The target is a DUF3846 domain-containing protein from Lentisphaerota.

Target sequence: MRAIFINAVGRTVEEVQIENKLEAFYEKIGCEMIEVLRIGGNHLAIVDEEGKLRNWEAGFRFPKSEGIAGNALIVCGKRNGDFTDAKAPVELFQLCTTFLDLKKNPLPPPAFGVAFISDMSPEGIEKARAEALRDLEQHR

Starting minibinder sequence: GVSVNPRVEDGRMYVTLELEDVDEEAQEDIEKSEFASLDNIIDLSVDIEEEDLDNLDDEKMLRYIMKAVRQLKDKYPKLYAFIFRGLKELIN

All structures and binding effects described here are inferred by computation rather than observed.

## Round 1: E59R

With E59R in place, predicted binding falls sharply, and the starting design remains the current lead. The binder's E59, in helix 2, rests against target G40 and hydrogen-bonds to the backbone of target G41. The arginine variant cannot be placed reliably, so no new contacts explain the loss.

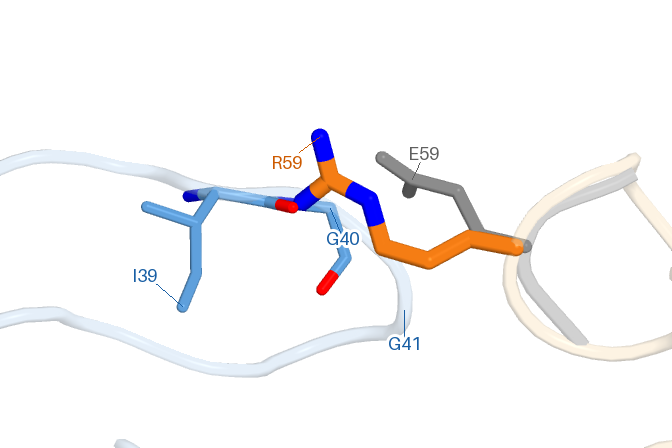
E59R overlaid on the earlier pose near target I39, G40 and G41, with the old side chain gray, the new one orange and target residues blue. Each close-up shows one of several predicted models, with close polar atoms joined by dashes; the text follows the consensus of the predictions, so the two can differ.

## Round 2: Y80N

The Y80N variant is expected to bind far worse and is set aside. Y80, in binder helix 3, only grazes target E91, and the variant has no dependable pose. So faint a contact hardly explains the result; the ring may instead support the binder's own fold.

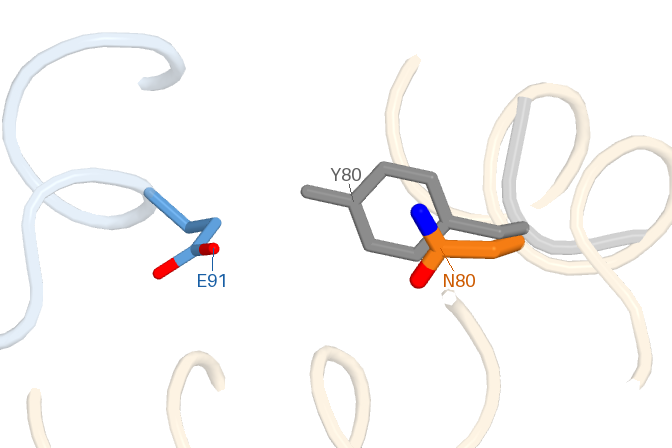
Y80N overlaid on the earlier pose, with target E91.

## Round 3: E59F

Versus the current lead, E59F is predicted to bind far better and is carried forward. Phenylalanine gives up the glutamate's hydrogen bond but keeps the contact with target G40 and also lies against target G41, H43, L92 and F93. The ring probably suits this site because it can cover both the exposed glycine backbone and the nearby hydrophobic side chains.

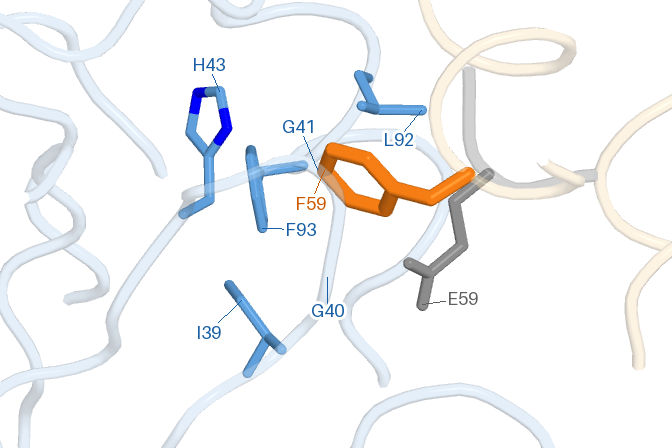
E59F among target I39, G40, G41, H43, L92 and F93.

## Round 4: E51F and F59T

Computation predicts that E51F with F59T greatly weakens binding, so neither is kept. The binder's loop residue E51 forms a salt bridge with target K87, whereas F51 finds no steady partner. T59 retains target G40 and G41 but loses H43, L92 and F93. The pose shifts, and binder K60 gains a hydrogen bond to target N42. Either mutation could account for the decline.

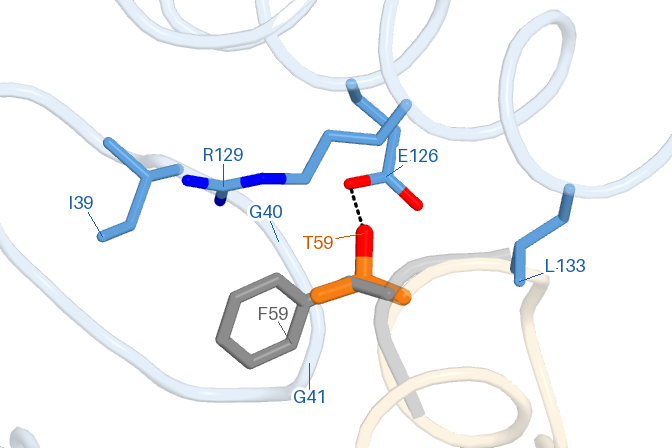
F59T with the old binder overlaid on the new pose, showing target I39, G40, G41, E126, R129 and L133.

## Round 5: F84L and N92G

With F84L and N92G in place, modelled binding drops steeply, and the current lead stands. F84, in binder helix 3, contacts target Q94 and L95, while the binder's terminal N92 only brushes target R61, P63 and T98. No reliable pose emerges for the variant. Loss of aromatic packing is a plausible cause, but the two effects cannot be separated.

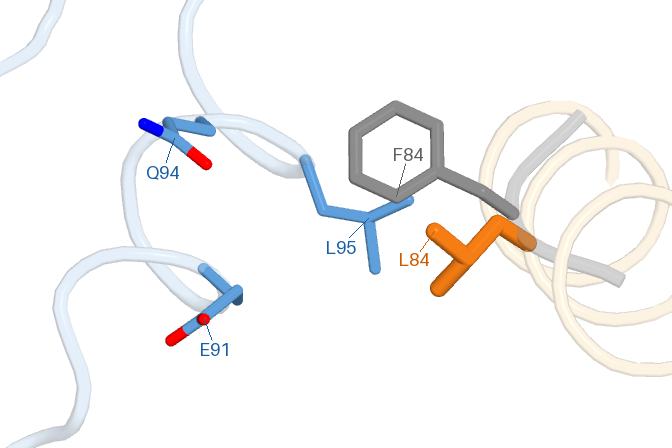
F84L beside target E91, Q94 and L95.

## Round 6: K88N

The K88N variant is predicted to bind worse and is dropped. From binder helix 3, K88 hydrogen-bonds to the target backbone at L95 and T97, while asparagine keeps only the L95 bond. The shorter, neutral side chain seems unable to span both sites.

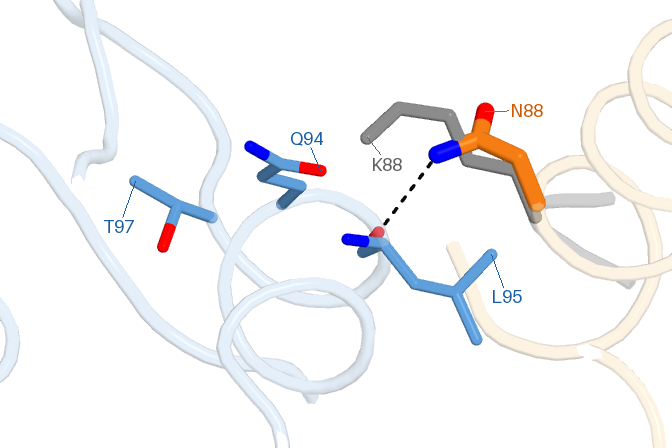
K88N beside target Q94, L95 and T97.

## Round 7: I91V

Versus the current lead, I91V is expected to bind about equally well and is not adopted. I91, in binder helix 3, touches target P63, L95 and C96. Valine loses the C96 contact, while binder K88 gains a hydrogen bond to the backbone of target Q94. These changes may offset each other, or both may be minor.

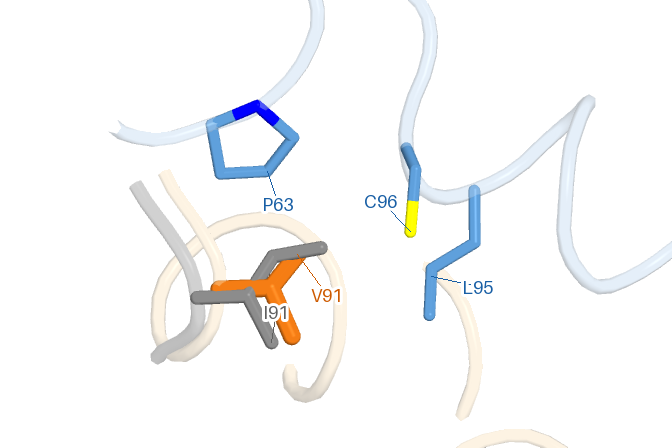
I91V beside target P63, L95 and C96.

## Round 8: L62Y and N92Y

Together, L62Y and N92Y are computed to weaken binding greatly, and both are discarded. L62, in binder helix 2, sits against target L92, whereas the binder's N92 has only marginal contacts. A tyrosine at position 62 might crowd the interface, but with two mutations and no trustworthy pose the cause is unresolved.

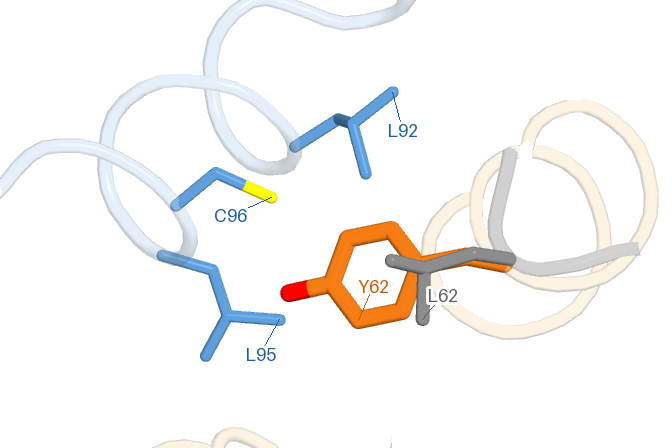
L62Y overlaid on the earlier pose near target L92, L95 and C96.

## Round 9: R70L and K88R

With R70L and K88R in place, predicted binding rises, and this variant becomes the current lead. L70, in binder helix 2, preserves the arginine's packing against target P89 and E91. R88 hydrogen-bonds to the target backbone at Q94 as well as L95 and T97. Elsewhere, binder D57 gains a hydrogen bond to the backbone of target G41, while binder M66 and K73 lose their packing against target L95 and E91, respectively.

Arginine offers backbone carbonyls a broader set of donors than lysine, and leucine suits a nonpolar proline ring, so either mutation may contribute.

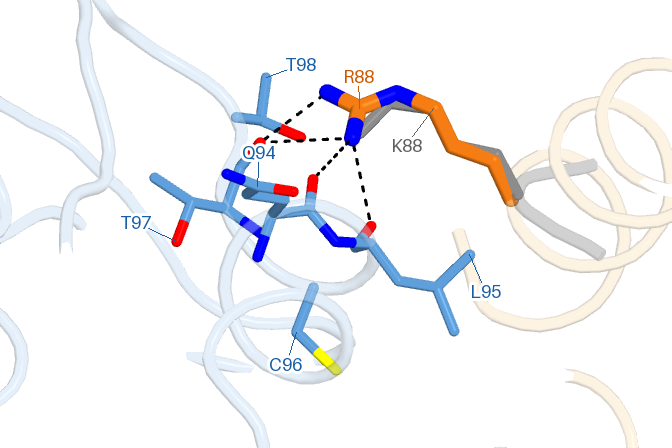
K88R beside target Q94, L95, C96, T97 and T98.

## Round 10: R63Y

The R63Y variant is expected to bind better and replaces the current lead. R63, in binder helix 2, contacts target A88 and L92 but holds its positive charge near target K87. Tyrosine keeps both contacts and adds target P89. Relief of repulsion and broader packing probably both help.

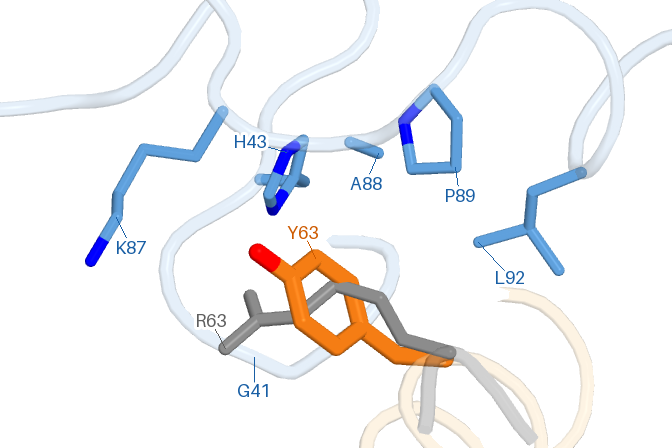
R63Y among target G41, H43, K87, A88, P89 and L92.

## Round 11: D57T

Versus the current lead, D57T is modelled as binding about equally well, and aspartate stays. The binder's loop residue D57 hydrogen-bonds to the backbone of target G41, whereas threonine makes no lasting contact. The bond therefore appears dispensable, perhaps because water readily replaces it.

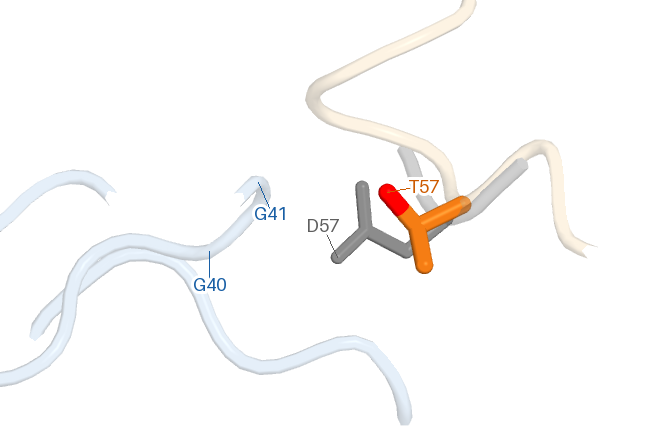
D57T near target G40 and G41.

## Round 12: I91K

Computation predicts that I91K weakens binding, so isoleucine is retained. Lysine still reaches target P63 but loses L95 and C96. Since valine keeps the L95 contact and is tolerated, this binder position seems to depend more on nonpolar character than on exact size.

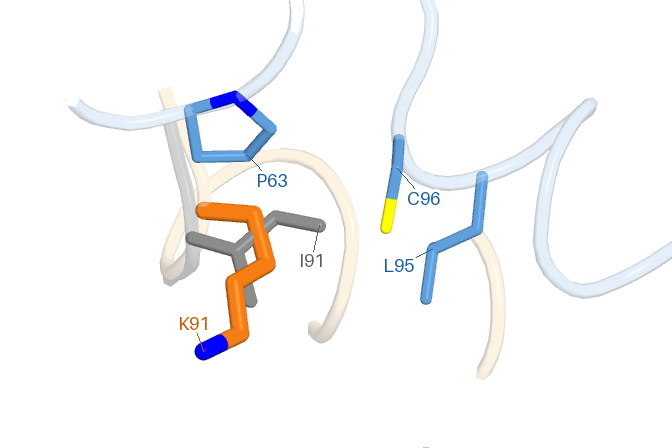
I91K beside target P63, L95 and C96.

## Round 13: N55L

With N55L in place, predicted binding stays roughly level, and the current lead is unchanged. Neither side chain at this binder loop position engages the target consistently, which fits the neutral result.

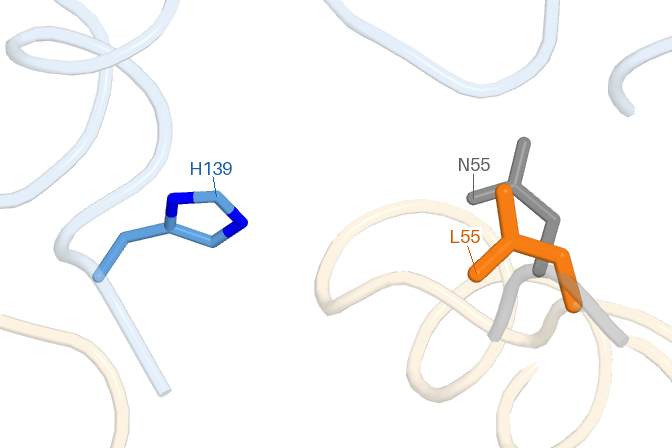
N55L shown with target H139.

## Round 14: M66K

The M66K variant is predicted to bind far worse and is set aside. M66, in binder helix 2, lies against target E91 and L92, and the variant yields no credible pose. Although lysine could in principle pair with target E91, the cost of burying its charge may outweigh that attraction.

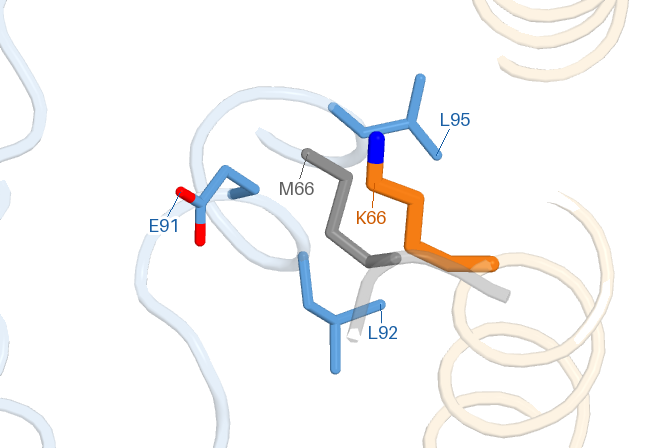
M66K beside target E91, L92 and L95.

## Round 15: L87G

Versus the current lead, L87G is expected to bind far worse, so leucine stays. L87, in binder helix 3, contacts target L95, while glycine has no steady contact. Binder M66 regains its contact with target L95, and binder D57 loses its bond to target G41. Glycine removes hydrophobic packing and may also destabilize the helix.

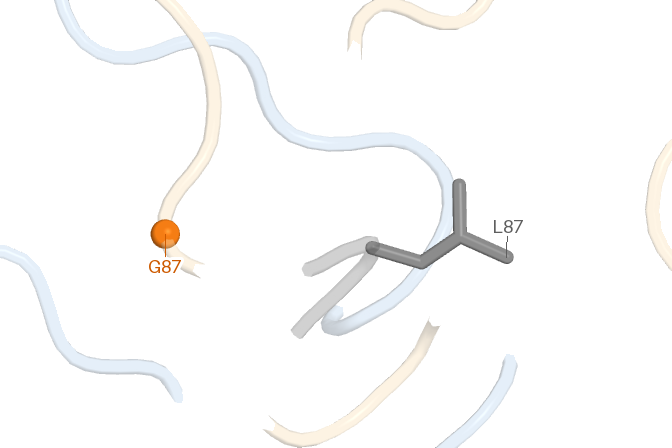
L87G with the old binder overlaid on the new pose and no target residue close enough to draw.

## Round 16: D57N and L87F

Together, D57N and L87F are computed to weaken binding, and neither is kept. Binder N57 only skims target G41, where aspartate makes a hydrogen bond. F87 still meets target L95, but binder L62 loses contact with target L92. The tolerance of D57T suggests that the bulkier F87 disturbs the packing, although no variant isolates it.

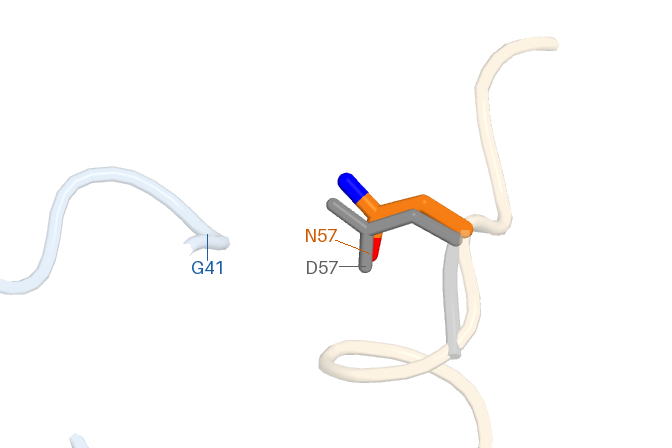
D57N near target G41, with the old binder overlaid on the new pose.

## The best design and the target's preferences

The best design is the round 10 variant, which carries E59F, R63Y, R70L and K88R. It is predicted to bind far better than the starting design, with a confidently modelled interface.

Final sequence: GVSVNPRVEDGRMYVTLELEDVDEEAQEDIEKSEFASLDNIIDLSVDIEEEDLDNLDDFKMLYYIMKAVLQLKDKYPKLYAFIFRGLRELIN

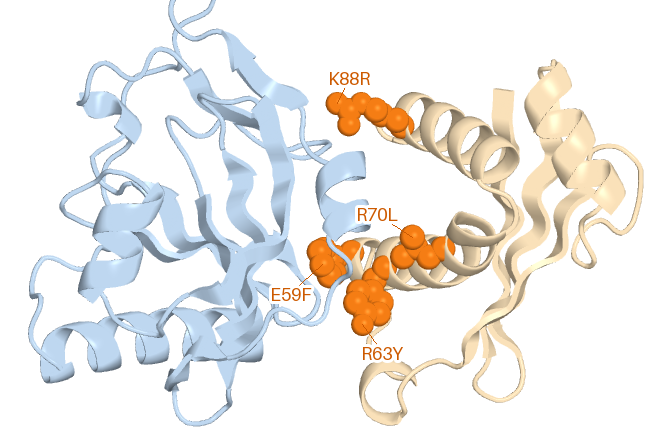
The final complex, with the target pale blue, the binder pale orange and side chains that differ from the start as orange spheres.

The predictions favor a largely hydrophobic face on binder helix 2. An aromatic F59 spans target I39 to G41, H43, L92 and F93, and an uncharged Y63 covers target A88, P89 and L92. Binder L62, M66 and L70 complete this face, while binder E51 and K73 form salt bridges with target K87 and E91, whose individual value is untested.

On binder helix 3, they favor nonpolar F84, L87 and isoleucine or valine at position 91 around target L95, along with a long, basic donor at position 88 for the target backbone at Q94, L95 and T97. Binder loop positions 55 and 57 appear more tolerant. The predictions disfavor positive charge at binder positions 59, 63, 66 and 91, and the replacement of Y80, L87 or the basic residue at position 88 with a much smaller residue.